Designing a minibinder against the bacterial transcriptional regulator MraZ

Target, MraZ: MFYGEYNYKIDEKGRVAIPPRFRRELKDGVVLSPAAEKCINVYSLPEWRKLATSLTSGPLTPSKMRRLNRAIFATAFNVDIDGQGRVALPVPLREHAEIQEDVVVTGANTYLEIWDQALWEEEKSISQEQAWQIIESLERRDESK

Starting binder, 90 residues: SQAERYLREFEELAQALLDFLDRNPRIKLEGIGVNVDPTPDGGFVAQFVYQLVGEPEVLLAENPFRTLRAAVEHADAMKRAFFRLQRERQ

The predicted pose of the binder on its target:
Amino acid sequence: MFYGEYNYKIDEKGRVAIPPRFRRELKDGVVLSPAAEKCINVYSLPEWRKLATSLTSGPLTPSKMRRLNRAIFATAFNVDIDGQGRVALPVPLREHAEIQEDVVVTGANTYLEIWDQALWEEEKSISQEQAWQIIESLERRDESK
Amino acid sequence: SQAERYLREFEELAQALLDFLDRNPRIKLEGIGVNVDPTPDGGFVAQFVYQLVGEPEVLLAENPFRTLRAAVEHADAMKRAFFRLQRERQ
Repeated sequence: MFYGEYNYKIDEKGRVAIPPRFRRELKDGVVLSPAAEKCINVYSLPEWRKLATSLTSGPLTPSKMRRLNRAIFATAFNVDIDGQGRVALPVPLREHAEIQEDVVVTGANTYLEIWDQALWEEEKSISQEQAWQIIESLERRDESK
Repeated sequence: SQAERYLREFEELAQALLDFLDRNPRIKLEGIGVNVDPTPDGGFVAQFVYQLVGEPEVLLAENPFRTLRAAVEHADAMKRAFFRLQRERQ
């Protein structure tokens, strides 16, 4: 698992830079969606399709499937990285994530997250502690093999 | 420790970058970042990068570690040190 976090400022047009190392994977388009947390998820088109297939392949009633479609697909935005390496964050997503001026773009394995910097600092300590417990468990299993 | 030596070396590089920005106020920092990559020998490298507006990303520091946790902790330490040094200039 790769760890990366990048601190940028949102510009007056609501755009945020995407780290250069991630731009190749996102060259064919980007899907932005609200996360359960106060952040924005950033998917490549292939990763978005995998998520959509996973969510719609379960044993859901027609009513639950319609609610899922509204919650996930109607709130997602398909955007491109512009010629300056930035993506425009739609106003509803900036409001959901409570983004002010300073943002953090984090790598989360196969997708990115965009956070308000203050909210990220709160989340980071919790997430890292949980991650260390998992990683230490995996390292012990490797040693026993 | 070697991580403490790496961090002191990083702080010198970070101070030089911040000095450059102070002397050149028309040059703007687009952002900074840290990341950790695996190496072919099974270890990891912790990296600190910066980007000036209109410029390519620049690798400021890169340090090797045997374990993922050590590399991540160092990457975090470099970022904290950079923001601390930046605040001290205000």

The binder's first strand pairs with the target's backbone at Y3, E5 and N7. Nearby lie the target's Y6, Y8, P20, R21 and R86, while the binder's second helix reaches the target's K124, Q128, W132 and E136. All structures and binding outcomes here are computed predictions, not measurements.

Each round mutates the working design, meaning the best binder so far, and is compared with it. Mutations carry forward only where stated.

1. Binder D76, in the second helix, hydrogen-bonds to target Y3 and Q128, forms a salt bridge with K124 and sits near the like-charged E5. True or false: D76Y weakens binding. Prediction: false; binding barely shifts. The tyrosine lies against target E5, K124 and Q128 and hydrogen-bonds to E5 and Q128, which may offset the lost salt bridge.

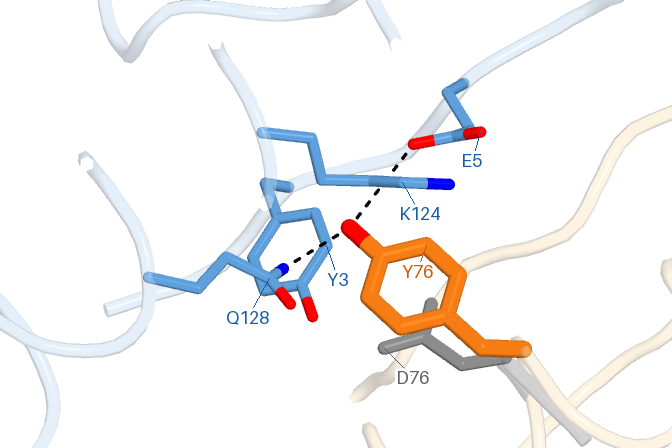
D76Y with target Y3, E5, K124 and Q128; close-ups show the old side chain in gray, the new in orange and target residues in blue. Throughout, dashed lines are the polar contacts of just the one model drawn; the description keeps to bonds found in a majority of the models.

2. Binder E57, in a loop, rests on target P20. Binder K79, in the second helix, forms a salt bridge with target E5 and a hydrogen bond with N7. Is E57R with K79N better, worse or a tie? Prediction: worse. The asparagine hydrogen-bonds to target E5 and N7, while the arginine finds no steady partner. Either the lost salt bridge or the altered loop could be responsible.

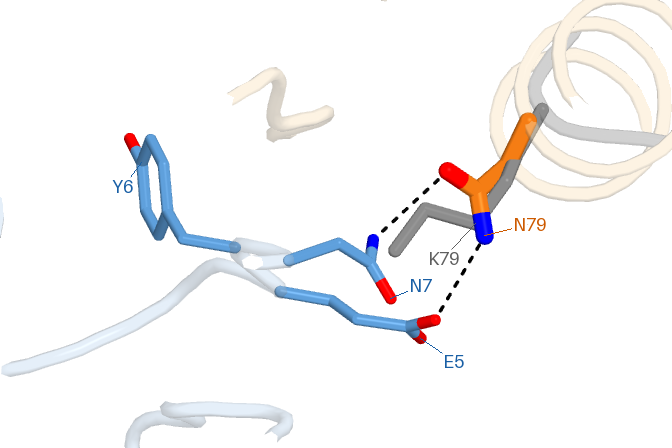
K79N with target E5, Y6 and N7.

3. Binder F83, in the second helix, leans on target N7. True or false: F83P boosts affinity. Prediction: false; affinity stays level. Proline makes no lasting target contact, suggesting that the ring's contact is dispensable here.

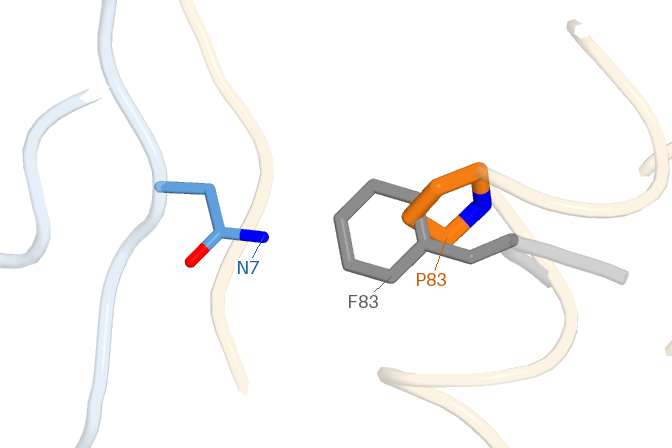
F83P beside target N7.

4. Binder E57 and F83 touch target P20 and N7, respectively. Is binding preserved with E57V and F83Y? Prediction: no, it is reduced. Both contacts survive, and the tyrosine adds a hydrogen bond to target N7, so the contacts do not explain the decline.

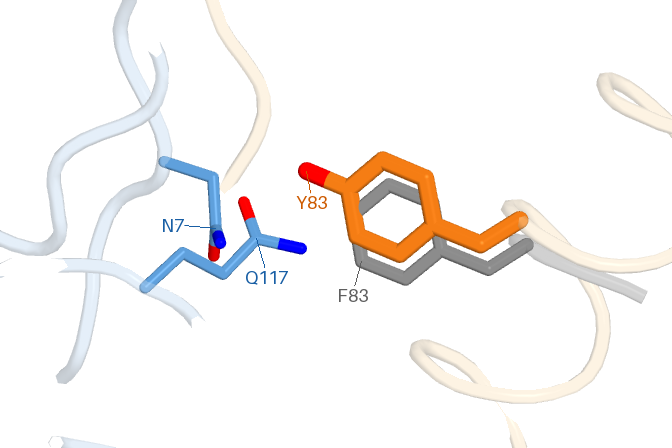
F83Y with target N7 and Q117.

5. Binder Q51, in the second strand, grazes target Y8, P20 and R23. Binder R69, in the second helix, lies against target W132 and pairs with E136. Do Q51I and R69L make the association less stable? Prediction: no, stability is about the same. Isoleucine meets target Y6 and P20, and leucine keeps W132 but loses the salt bridge. Binder E57 takes over polar contacts with target Y6 and R21 from binder N35 and D37, so gains and losses may cancel.

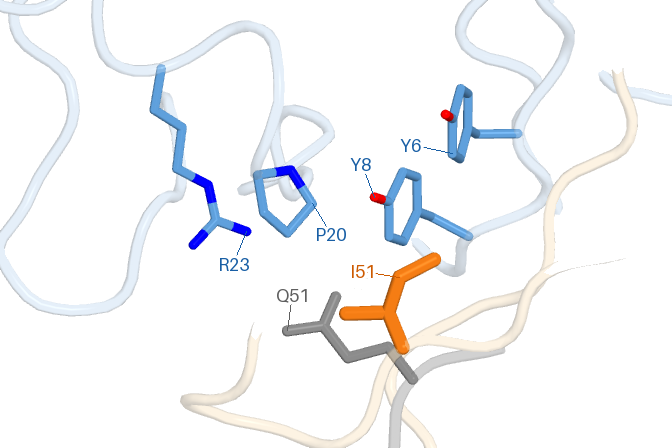
Q51I with target Y6, Y8, P20 and R23.

6. Binder V49, in the second strand, touches target Y6, and binder E57 touches target P20. True or false: V49I with E57R weakens binding. Prediction: true, and by a large margin. The binder cannot be placed reliably, so its new contacts are unknown. Extra bulk against target Y6 or repulsion from target R21 might contribute, but neither mutation is tested alone.

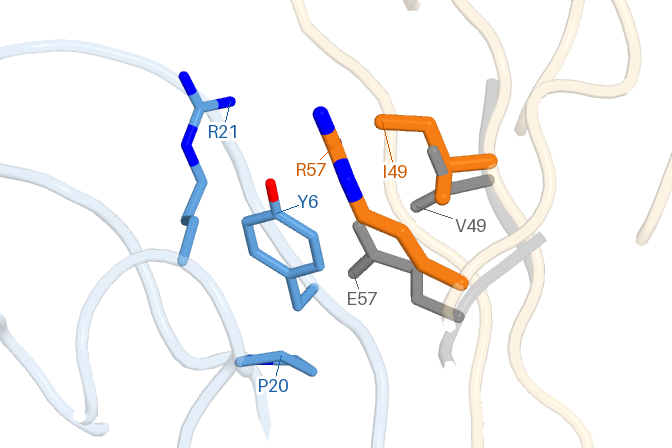
V49I and E57R with target Y6, P20 and R21.

7. Binder K79 pairs its charge with target E5 and hydrogen-bonds to N7. Does K79Y rate as better, worse or a tie? Prediction: a tie. The ring rests on both target residues, while binder D76 loses its hydrogen bond to target Q128. A positive charge appears unnecessary at position 79.

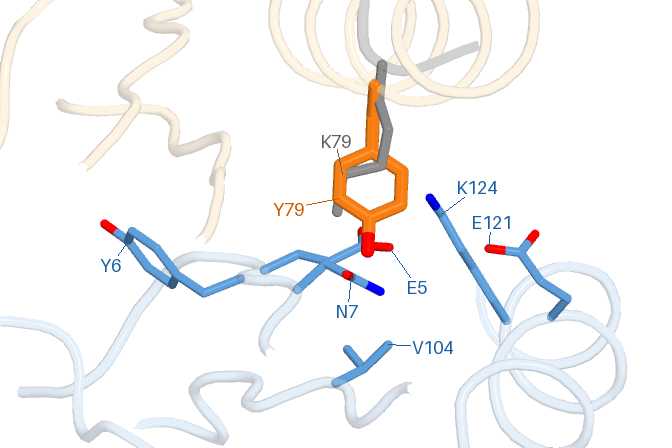
K79Y with target E5, Y6, N7, V104, E121 and K124.

8. Binder V34, in the first strand, touches target E5 and shares a backbone hydrogen bond with it, while binder K79 engages target E5 and N7. True or false: V34T with K79Q raises affinity. Prediction: true, affinity goes up, and both mutations enter the working design. Threonine keeps the backbone bond and glutamine hydrogen-bonds to target E5, although contacts with target P20 and R21 lapse elsewhere. Neutral polar side chains may suit the surroundings of target E5, but the credit cannot be divided.

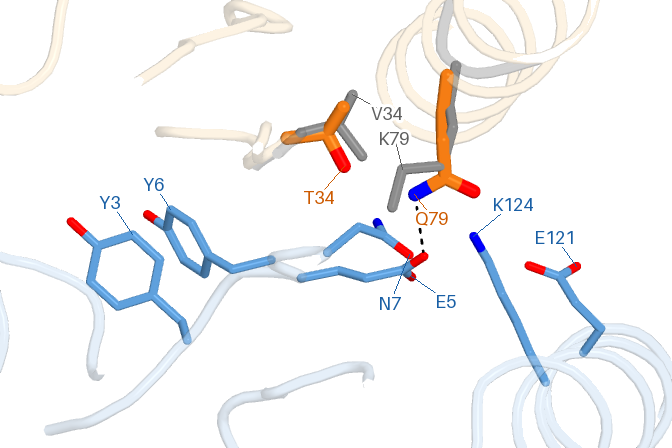
V34T and K79Q with target Y3, E5, Y6, N7, E121 and K124.

9. Binder F83 still rests on target N7. Is binding preserved with F83Y alone? Prediction: no, it falls. Tyrosine keeps that contact and adds hydrogen bonds to target N7 and Q117. Perhaps these fail to repay the cost of removing water from its hydroxyl.

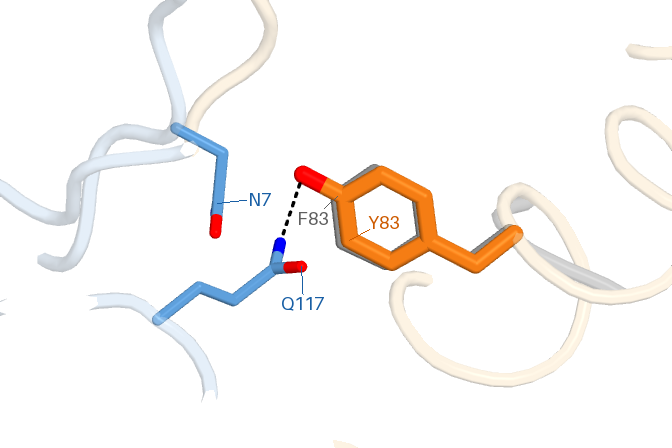
F83Y beside target N7 and Q117.

10. Binder I32, in the first strand, lies against target N7 and bonds to its backbone. Does I32G destabilize the association? Prediction: yes, it becomes less stable. The backbone bond remains, and contacts with target P20 and R21 return elsewhere. The likely cost is that glycine removes side-chain packing and makes the strand more flexible.

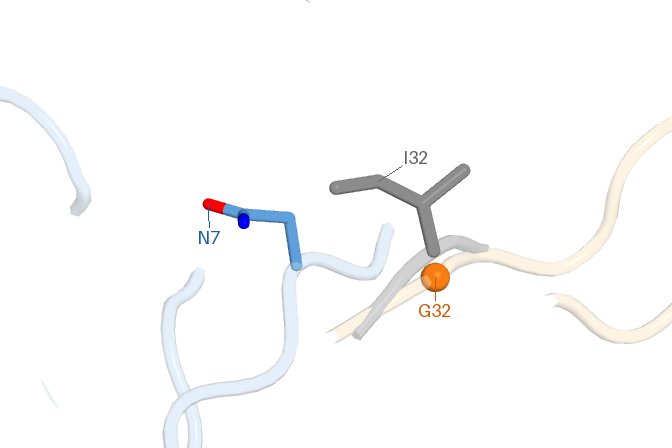
I32G beside target N7.

11. Binder D76 forms a salt bridge with target K124, hydrogen-bonds to Q128 and lies near E5. True or false: D76N makes a weaker binder. Prediction: false; binding hardly moves. Asparagine hydrogen-bonds to target K124 and Q128. Binder Q79 also reaches target K124, and binder R69 switches from target E136 to E129. Relief of repulsion from target E5 may balance the lost charge pair.

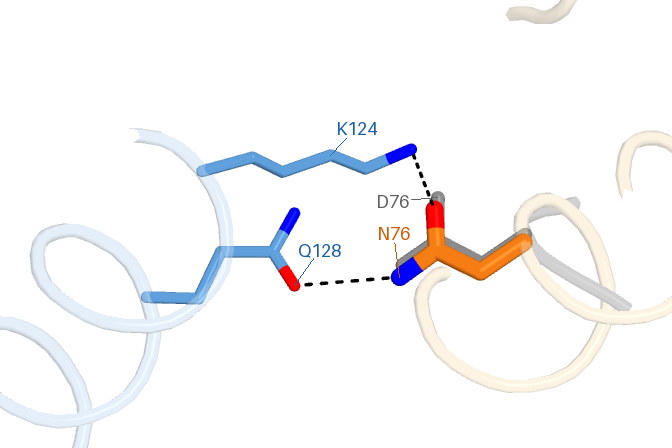
D76N with target K124 and Q128.

12. Binder D76 makes polar contacts with target K124 and Q128, and binder F83 touches target N7. Is D76L with F83M better, worse or a tie? Prediction: worse. Leucine sits against target Y3 and K124, methionine against N7, and contacts with target P20 and R21 return. Losing the polar bonds at position 76 may hurt, though the methionine could also be responsible.

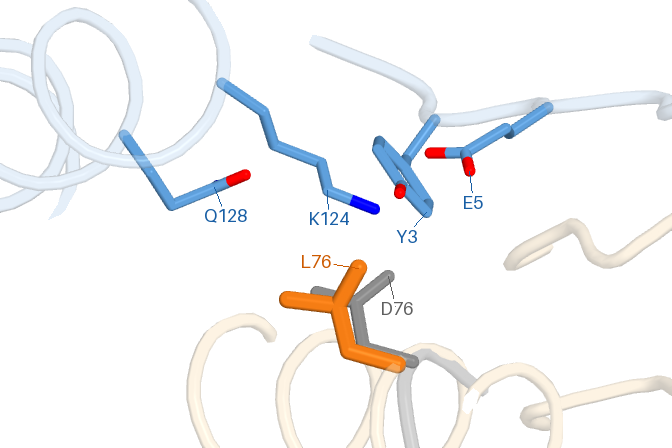
D76L with target Y3, E5, K124 and Q128.

13. Binder E57 now only brushes target Y6, P20 and R21, while binder D76 holds target K124 and Q128. True or false: E57L with D76E boosts affinity. Prediction: false; it stays about level. Leucine settles against all three of its neighbors, and glutamate keeps target Q128 but loses the salt bridge. Binder Q51 gains a hydrogen bond to target Y8, and binder Q79 gains bonds to target N7 and E121. These changes may offset one another.

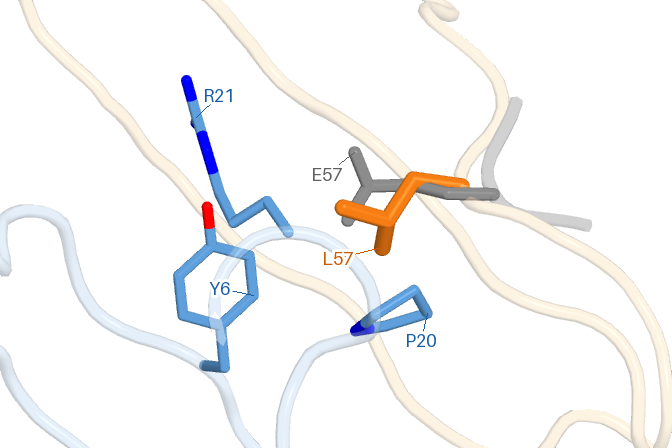
E57L with target Y6, P20 and R21.

14. Binder F83 presents an uncharged ring to target N7. Is binding preserved with F83E? Prediction: no, it is greatly reduced. Glutamate hydrogen-bonds to target Q117 but sits near the negatively charged target E121. Since proline gave up the packing without a clear penalty, repulsion is the likelier cause.

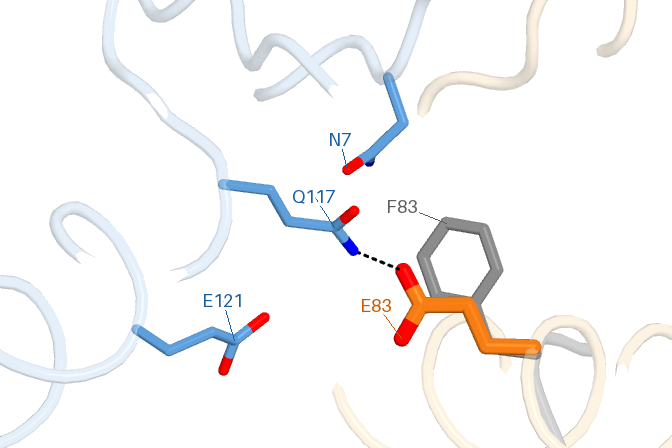
F83E with target N7, Q117 and E121.

15. Binder L13, in the first helix, has no persistent contact with the target. Does L13K make the association less stable? Prediction: no, it becomes more stable, and L13K joins the working design. Lysine has no steady target contact either, so the contacts leave this gain unexplained. An effect on the binder's own fold or charge is possible.

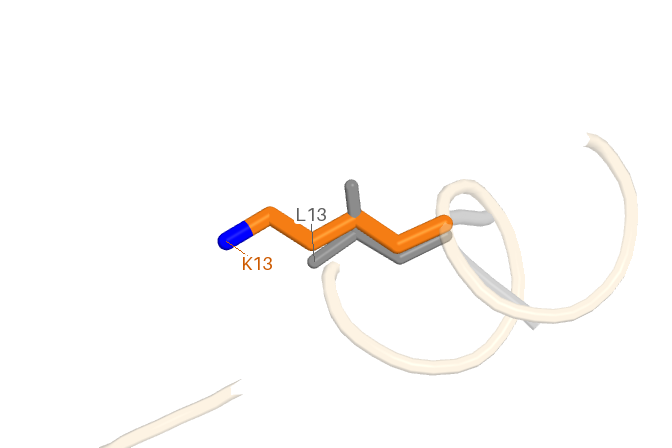
L13K, with no target residue near enough to draw.

16. Binder E30, in the first strand, touches target Y8 and A17 and forms a salt bridge with R86. True or false: E30R weakens binding. Prediction: false; there is little change. Arginine keeps the packing and hydrogen-bonds to the backbone of target Q84, but approaches the like-charged target R23. Contacts also shift around target Y3, P20 and R21. The original salt bridge seems replaceable.

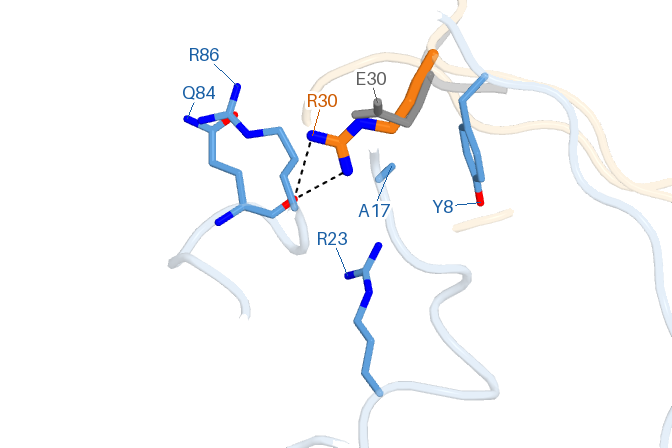
E30R with target Y8, A17, R23, Q84 and R86.

17. Binder N35, in the first strand, touches target Y3 and hydrogen-bonds to R21. Is N35L better, worse or a tie? Prediction: better, and N35L joins the working design. Leucine nestles among target Y3, G4, Y6 and R21, while binder Q51 and E57 gain hydrogen bonds to target Y8 and Y6, respectively. A nonpolar side chain probably fits this tyrosine-lined patch better than an amide.

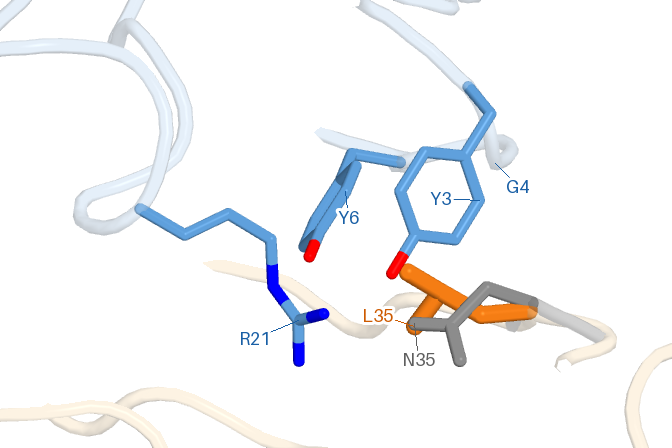
N35L with target Y3, G4, Y6 and R21.

The best design carries L13K, V34T, N35L and K79Q. It is predicted to bind far better than the start, and its interface is modelled with confidence.

Final binder: SQAERYLREFEEKAQALLDFLDRNPRIKLEGIGTLVDPTPDGGFVAQFVYQLVGEPEVLLAENPFRTLRAAVEHADAMQRAFFRLQRERQ

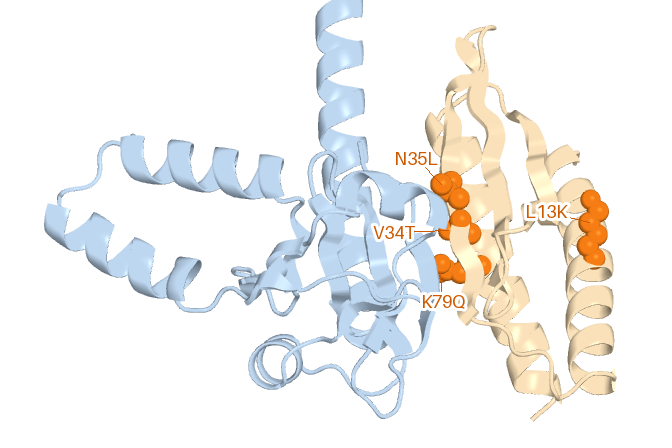
The whole final complex, with the target in pale blue, the binder in pale orange and side chains that differ from the start as orange spheres.

Against MraZ, the predictions favor a binder strand that pairs with the backbone of target E5 and N7. Along it, they favor isoleucine over glycine at 32, and leucine at 35 to fill the patch by target Y3 and Y6. Near target E5, they favor neutral polar T34 and Q79, tested only as a pair. Lysine at 13 helps without a steady target contact. Binder V49 covers target Y6, and binder L68, R69 and V72 cover target W132, though no round isolates their contributions.

Binder position 76 tolerates several side chains that hydrogen-bond to target Q128, and position 30 accepts either charge while touching target Y8 and A17. The predictions favor keeping phenylalanine at 83 and avoiding tyrosine there, and especially glutamate, which lies near target E121. They also disfavor both combinations containing E57R, above all the one with V49I, as well as D76L with F83M. Extra hydrogen bonds alone are no assurance of better predicted binding.